The target is a putative ATP-dependent zinc protease domain-containing protein from Candidatus Berkelbacteria.

Target sequence: MKKKKKIIGVIEKIVIAGCNGKKKKVLARIDTGAALTSIDETIARKIGYLETIKEFEKRLSICEKKILKMNRAERENCFSNTPGLKKYIKINSAHGFSFRPIVNISLNINNMDIESEATIIDRSHLKYPVIIGRKDLSGFLVNIISEKI

Starting antibody Fv, with heavy (HC) and light (LC) chains each numbered sequentially: VH: EVQLQESGPSLVKPSQTLSLTCSVTGDSVTSHEWSWIRKFPGNKLEYMGYIDEKDVTFYHPSLKSRISITRDTSKNQYYLQLNSVTTEDTATYYCARSGSAYWGQGTSVTVSS VL: DIVLTQSPATLSVTPGDSVSLSCRASQSVKKFLHWYQQKSHESPRLLIKYATTLESGIPSRFSGSGSGTDFTLSINSVETEDFGMYFCQQNWNLLETFGGGTKLEIK

A model of the two together, with the target as the first chain:
Amino acid sequence: MKKKKKIIGVIEKIVIAGCNGKKKKVLARIDTGAALTSIDETIARKIGYLETIKEFEKRLSICEKKILKMNRAERENCFSNTPGLKKYIKINSAHGFSFRPIVNISLNINNMDIESEATIIDRSHLKYPVIIGRKDLSGFLVNIISEKI
Amino acid sequence: EVQLQESGPSLVKPSQTLSLTCSVTGDSVTSHEWSWIRKFPGNKLEYMGYIDEKDVTFYHPSLKSRISITRDTSKNQYYLQLNSVTTEDTATYYCARSGSAYWGQGTSVTVSS
Amino acid sequence: DIVLTQSPATLSVTPGDSVSLSCRASQSVKKFLHWYQQKSHESPRLLIKYATTLESGIPSRFSGSGSGTDFTLSINSVETEDFGMYFCQQNWNLLETFGGGTKLEIK
């Protein structure tokens, strides 16, 4: 028998956990147009990634003059041994680029457990501090008419 | 020092609304998540729901049709309303700061004619 | 709903005995499992948070272990003030739940 997928709305209250036993209940936008889950820096700090963010930014500032000339291995070495860091991502924009940290997260969405990763980005000017991307939505059907707030 | 104290009636008639107040001192009701828990005769604890720092609520599914949790920031209080009570709502009611050691002393509520 | 099953329901011991109380979750709660003590006519008292972390002010004879679905509260050398009810509680999902409790009583 096929397992029935749960139905969720375009806005969901979720539980997100990081490290050191820290978690937060947040409103998240369910975004089928995004591949990856992303979280605001404030949320990332509250779920245990404050030191990760500080160290990532410190290392980025040390490497910033050389980073465009580095190959992949050299760039990874810039961030090696950063506590709590899973990986990083280069984000391009019309005015240049930035590097952002990716950390492990645990999600509980509509009573489903999901182990995933999240990009830490500045979402302070947006309505929802967390975006749940397609890679974390495989167990769900999204009802585009329903808001579950 | 954070302190919570429940207040309200100790006796409520069936079909009426139970209304309880939690007074918070030593902390702001807008800075954390605040919950209501009850303990039935026989020592069964039930998490009833919460209100968070952004005024968003969550309710136990079995209570959702008749429960309301609200707050008053000027009085630094938050409230429980439970509509259409029956004798099965007889319990000791606690307010608590979610995920913490801070609980009220509890208030015993009996639902009977 | 995440169901927490505590065993035994009642544990009769003599002061000085060492005991272990069990809590089993119907699905993983990771480390988001907490232990409370409740004596007659008192509010619950937090003993252990996040499965293993002793709450400030709680005697070191209390300890917690486990993760996922199986958790244990241990009391080394029970003292007379330790008699009462013990509850586990999970807050991994939005609907937080409590176990049915274990009564620790004097033999």

All structures and binding effects described here come from computation rather than measurement.

## Round 1: HC 33 and 50

What happens when HC E33L in CDR-H1 is paired with HC Y50H in CDR-H2? Predicted affinity is far lower than for the starting design, which remains the baseline.

Both original residues lie against target K25, and HC E33 also forms a salt bridge with it. Leucine cannot pair with that charge, a plausible cost, but the variant has no reliable modelled pose and neither substitution is tested alone.

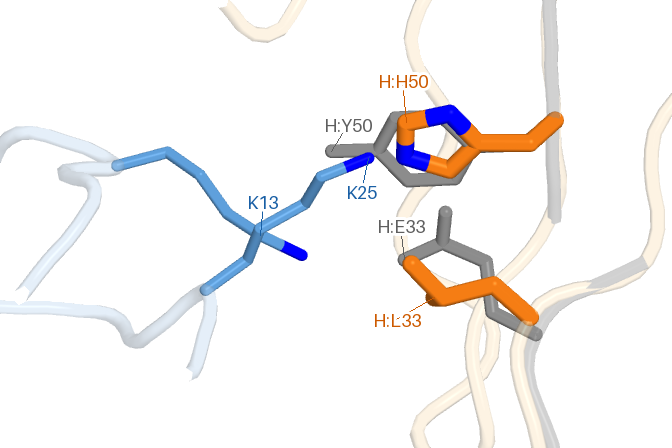
HC E33L and HC Y50H are overlaid on the baseline pose near target K13 and K25, with old side chains gray, new ones orange and target residues blue. These views use one predicted model apiece and draw its polar contacts as dashes; the text goes by what most predictions agree on, which may be fewer bonds.

## Round 2: LC 92 and 93

How does CDR-L3 respond to LC W92Y with LC N93R? The variant ranks far below the baseline and is dropped.

LC W92 covers target V15, A17, S106, L107, N108 and D113 and hydrogen-bonds to the last of these, while LC N93 hydrogen-bonds to target N111. Tyrosine's smaller ring may cover this patch less well, though the variant's placement is too uncertain to tell.

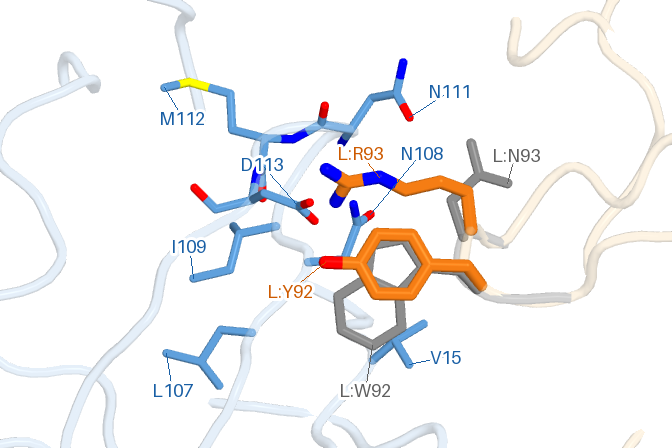
LC W92Y and LC N93R are overlaid on the baseline pose beside target V15, L107, N108, N111 and D113.

## Round 3: LC 28 and 30

What do LC S28H and LC K30A do in CDR-L1? Together they are expected to reduce affinity sharply, so the baseline stands.

LC S28 only grazes target D113, whereas LC K30 rests against target S106 and forms salt bridges with target D113 and E115. Alanine removes the positive charge facing this acidic patch. That may explain the drop, but no dependable pose shows what either new residue does.

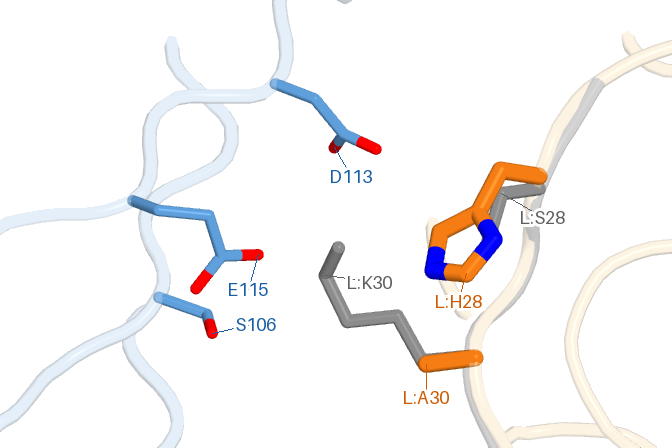
LC K30A and LC S28H are superimposed on the baseline pose near target S106, D113 and E115.

## Round 4: HC 56

What follows from HC V56L in CDR-H2? This variant is a better predicted binder and becomes the baseline.

Valine contacts target K13. The longer leucine keeps that contact and reaches V26 and L27 on a target strand, and the added nonpolar packing probably accounts for the gain. Next door, HC T57 gains a backbone hydrogen bond to target K13. The design improves despite losing the salt bridges from HC D52 to target K13 and from LC K30 to target D113.

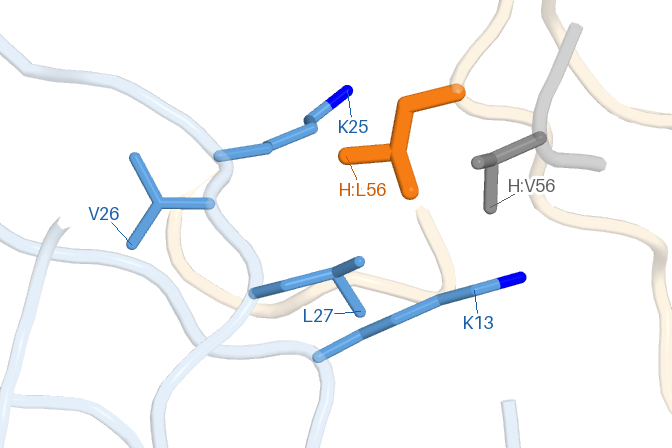
HC V56L is shown with target K13, K25, V26 and L27.

## Round 5: HC 50 and LC 30

How does HC Y50H fare alongside LC K30E? The pair scores far below the baseline and is discarded.

In the baseline, HC Y50 lies against target K25 and LC K30 pairs with target E115. Glutamate would turn that pairing into a meeting of like charges, and histidine offers less ring surface than tyrosine. Either could matter, as the variant cannot be placed with confidence.

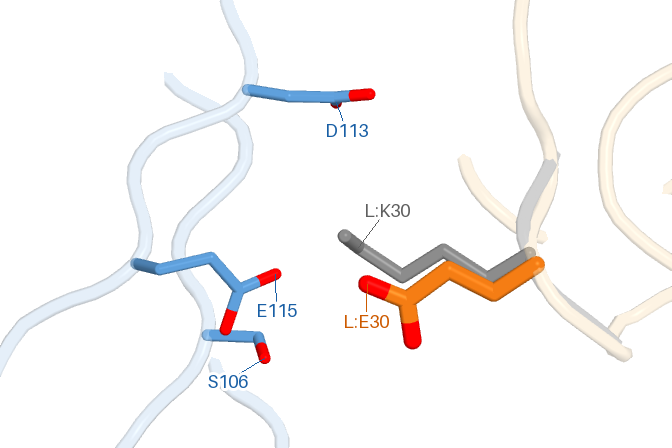
LC K30E is overlaid on the baseline pose near target S106, D113 and E115.

## Round 6: HC 56

Does exchanging isomers, through HC L56I, make a difference? Predicted affinity is lower, and leucine stays.

Isoleucine still meets target K13 and L27, but trades target V26 for I149. It branches closer to the backbone than leucine does, so shape, as well as hydrophobicity, seems to matter here.

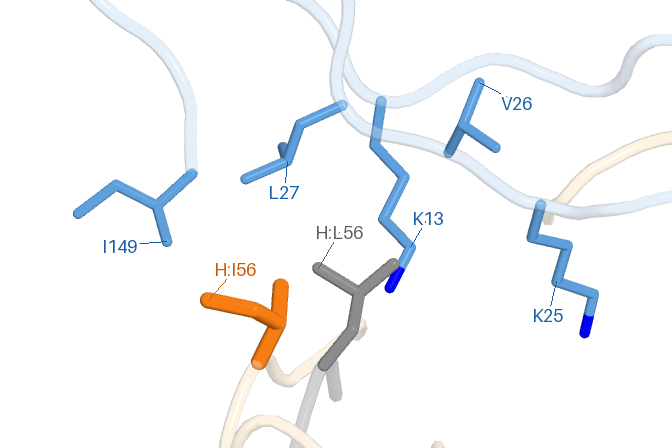
HC L56I is shown with target K13, K25, V26, L27 and I149.

## Round 7: LC 32 and 92

What comes of combining LC F32Y in CDR-L1 with LC W92Y? The result is a much poorer predicted binder, and neither substitution is kept.

In this baseline, LC F32 sits against target G21 and K23, where tyrosine would add a hydroxyl. No trustworthy pose emerges. LC W92Y also features in the large drop of round 2, making it the likelier cause, though it is not isolated.

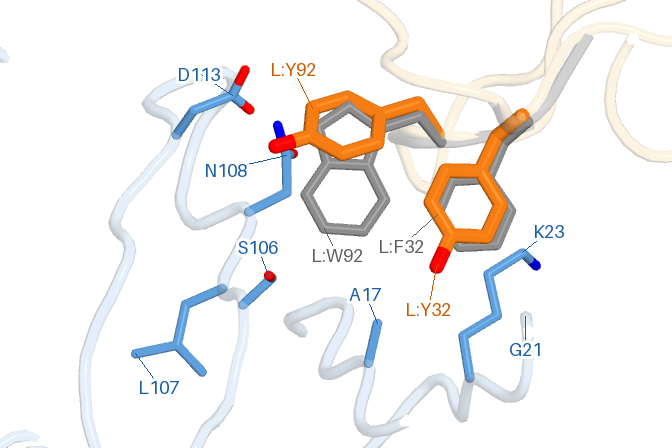
LC W92Y and LC F32Y are superimposed on the baseline pose near target A17, G21, K23, N108 and D113.

## Round 8: LC 92

What does LC W92F do on its own? It ranks far lower, so the baseline keeps tryptophan.

Phenylalanine is aromatic but smaller, and it has no ring NH to donate a hydrogen bond. The new contacts are uncertain, yet this single substitution suggests that tryptophan's broad coverage of the target strands, its bond to target D113, or both are important.

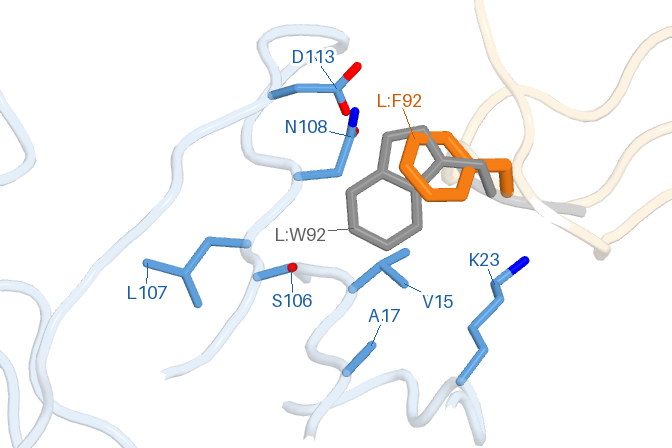
LC W92F is shown with target V15, A17, S106, L107, N108 and D113.

## Round 9: HC 99 and LC 93

What if LC N93R is paired with HC G99D in CDR-H3? The combination is expected to enhance affinity, and both enter the baseline.

Asparagine's hydrogen bond to target N111 gives way to an arginine that lies along target N108 and N111 and forms a salt bridge with target D113. LC L94 also gains a backbone hydrogen bond to target K25. HC 99 has no consistent target contact before or after, so the contacts point toward arginine, although an indirect effect of the aspartate is possible. Arginine now looks an unlikely cause of the drop in round 2.

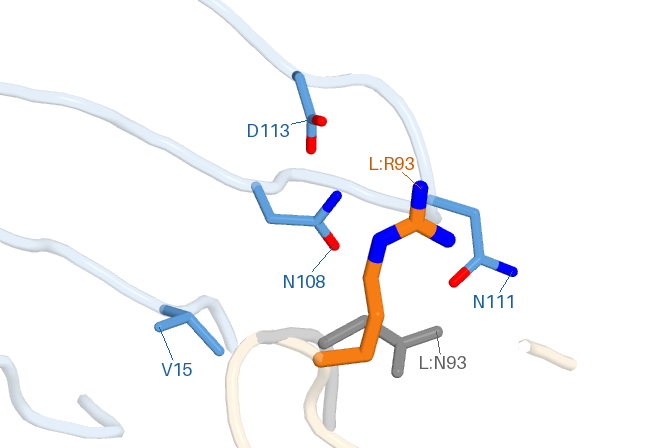
LC N93R is shown with target V15, N108, N111 and D113.

## Round 10: HC 53 and LC 28

Where do HC E53I in CDR-H2 and LC S28R leave the design? It scores far below the baseline and is set aside.

HC E53 forms salt bridges with target K24 and with K46 on a target helix, while isoleucine merely brushes the latter. LC 28 has only marginal contact with target D113 as either serine or arginine. The lost charge pairing is therefore the more probable explanation.

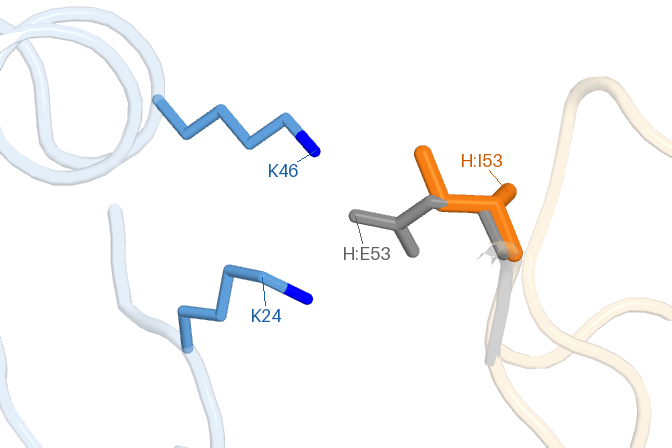
HC E53I is shown with target K24 and K46.

## Round 11: HC 52 and 56

How does CDR-H2 respond to HC D52I with HC L56N? Predicted affinity is lower, leaving the baseline unchanged.

Isoleucine exchanges a salt bridge with target K24 for packing against target K25 and V26. Asparagine keeps target L27 but loses target K13 and V26. Around target K25, HC E33 gains a salt bridge and other contacts, while HC Y47 and LC L94 lose hydrogen bonds. The gains apparently fall short of the losses.

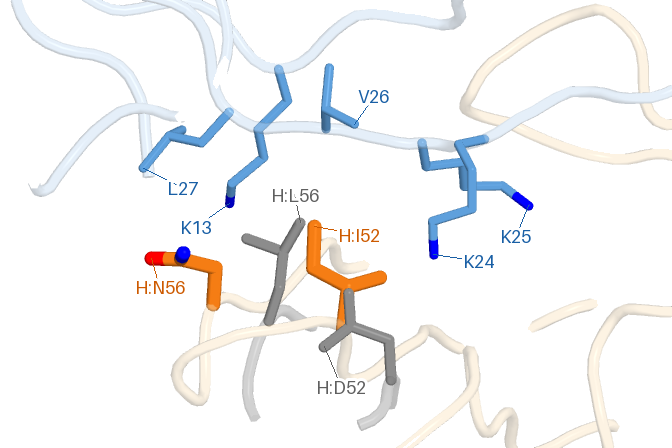
HC L56N and HC D52I are shown with target K13, K24, K25, V26 and L27.

## Round 12: HC 56 and LC 32

What is the effect of HC L56I together with LC F32I? The variant ranks lower and is not carried forward.

HC I56 again misses target V26, and LC I32 keeps target G21 and K23 but loses target A17. HC D52 also loses its salt bridge with target K24, despite some new LC packing elsewhere. Since HC L56I lowers the ranking by itself, the effect of LC F32I is unclear.

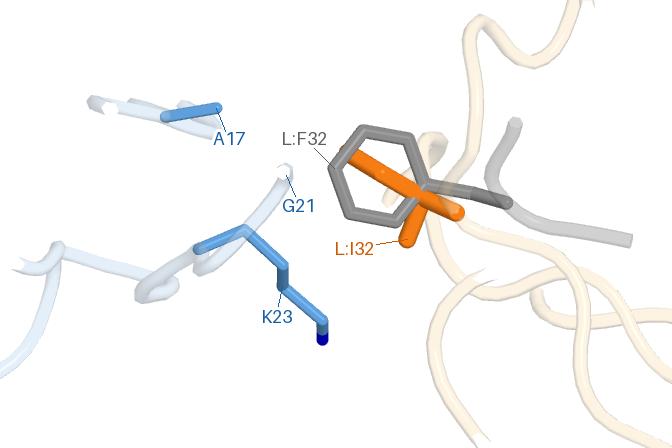
LC F32I is shown with target A17, G21 and K23.

## Round 13: HC 56 and LC 93

How do HC L56N and LC R93T compare with the baseline? They make a poorer predicted binder and are dropped.

Asparagine only skims target L27, giving up leucine's packing. Threonine, short and uncharged, loses the salt bridge with target D113 and scarcely reaches target V15, N108 and N111. The links from HC D52 to target K24 and from the LC L94 backbone to target K25 also disappear. Both substitutions plausibly contribute.

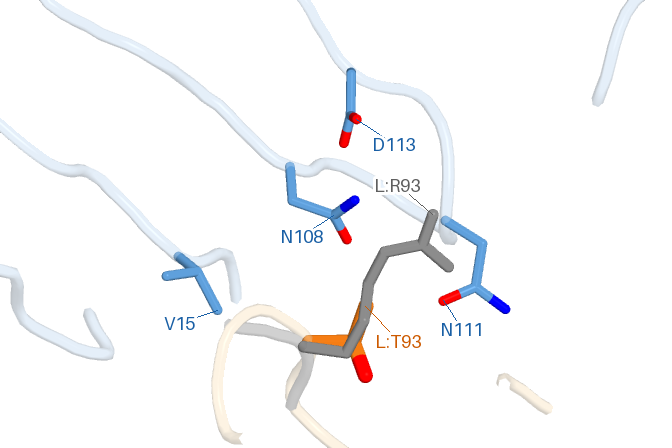
LC R93T is shown with target V15, N108, N111 and D113.

## Round 14: LC 32

What does LC F32L do alone? Predicted affinity is about the same, and the baseline retains phenylalanine.

Leucine stays against target K23 but loses target A17 and G21, while LC E96 gains a salt bridge with target K23. That may offset the lost packing, and an aromatic ring does not appear essential here.

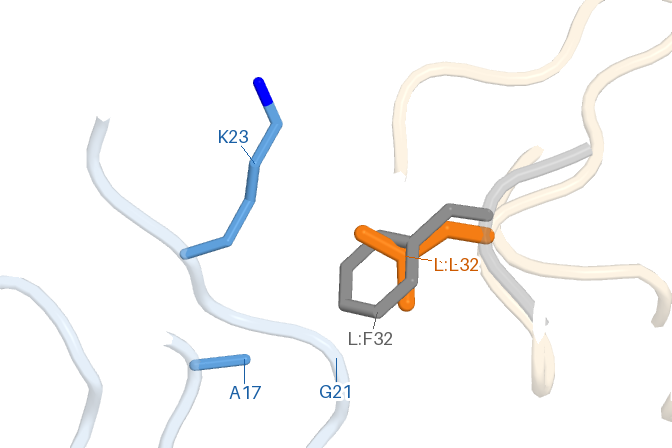
LC F32L is shown with target A17, G21 and K23.

## Round 15: Position 50 in each chain

What happens with HC Y50D and, in CDR-L2, LC Y50F? The pair scores above the baseline and replaces it.

At HC 50, a ring resting against target K25 becomes a carboxylate forming a salt bridge with it, something the histidine tried earlier cannot offer. HC Y47 loses its hydrogen bond to that lysine. LC 50 contacts target G21 with or without its hydroxyl. The new charge pair is the likelier source of the gain, though the substitutions are not separated.

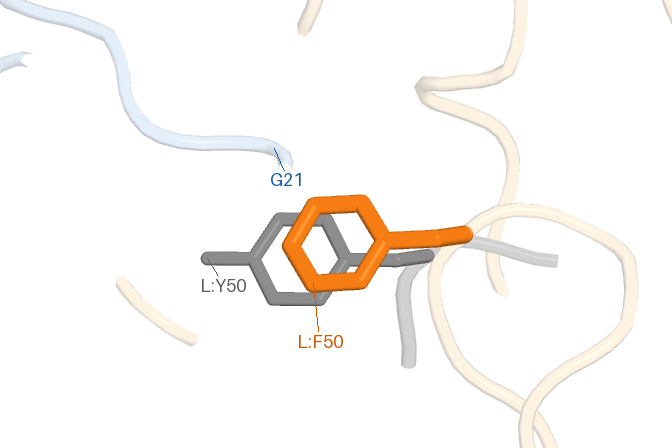
LC Y50F is shown with target G21.

## Round 16: LC 92 and 96

How does CDR-L3 take LC W92L with LC E96D? They are expected to reduce affinity, and the baseline holds.

Leucine replaces tryptophan's broad packing and hydrogen bond with glancing contact at target V15 and D113. Aspartate keeps glutamate's charge but loses the salt bridge with target K25, probably because it is shorter. Elsewhere, HC D50 gains packing against that lysine and LC F32 loses target A17. Either substitution could explain the decline.

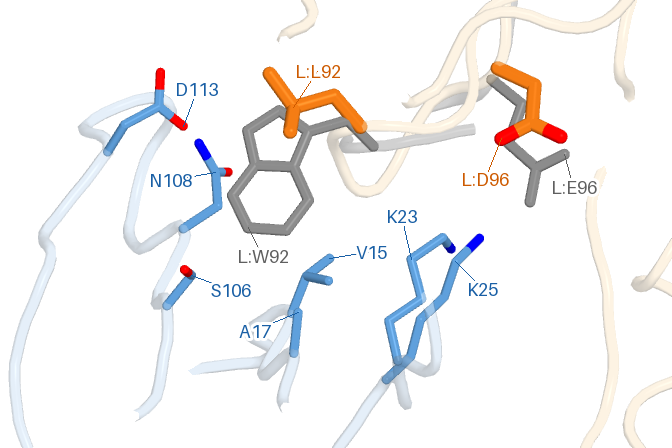
LC W92L and LC E96D are shown with target V15, A17, K23, K25 and D113.

## The resulting design

The best design comes from round 15 and carries HC Y50D, HC V56L, HC G99D, LC Y50F and LC N93R. It ranks far above the start, and its interface is predicted with confidence.

Its sequence: VH: EVQLQESGPSLVKPSQTLSLTCSVTGDSVTSHEWSWIRKFPGNKLEYMGDIDEKDLTFYHPSLKSRISITRDTSKNQYYLQLNSVTTEDTATYYCARSDSAYWGQGTSVTVSS VL: DIVLTQSPATLSVTPGDSVSLSCRASQSVKKFLHWYQQKSHESPRLLIKFATTLESGIPSRFSGSGSGTDFTLSINSVETEDFGMYFCQQNWRLLETFGGGTKLEIK

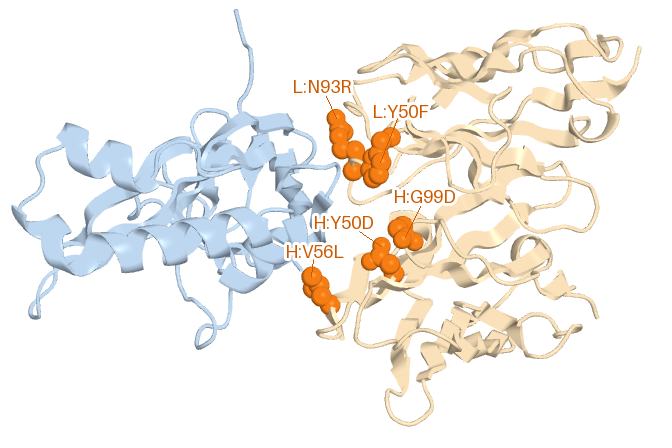
The whole final complex shows the target in pale blue and the binder in pale orange, with side chains that differ from the start as orange spheres.

## What this target wants

The predictions favor acidic side chains facing the target's lysines. HC E33, HC D52 and HC E53 pair with target K24, HC E53 also reaches target K46, and HC D50 and LC E96 pair with target K25. The target's acidic patch calls for long basic residues, with LC R93 at target D113 and LC K30 at target E115.

For packing, they favor tryptophan at LC 92, spanning the target strands around V15 and L107, and leucine at HC 56, reaching target V26 and L27. LC N91, LC L94 and HC T57 add backbone hydrogen bonds, though their side chains are untested. LC 32 accepts phenylalanine or leucine, while the separate value of HC D99 and LC F50 is unknown.

The predictions argue against smaller residues at LC 92 and isoleucine at HC 56. On the weaker evidence of paired substitutions, they also discourage asparagine at HC 56, shortening LC E96, replacing the lysine-facing acids with hydrophobic residues, and removing the positive charge at LC 30 or LC 93.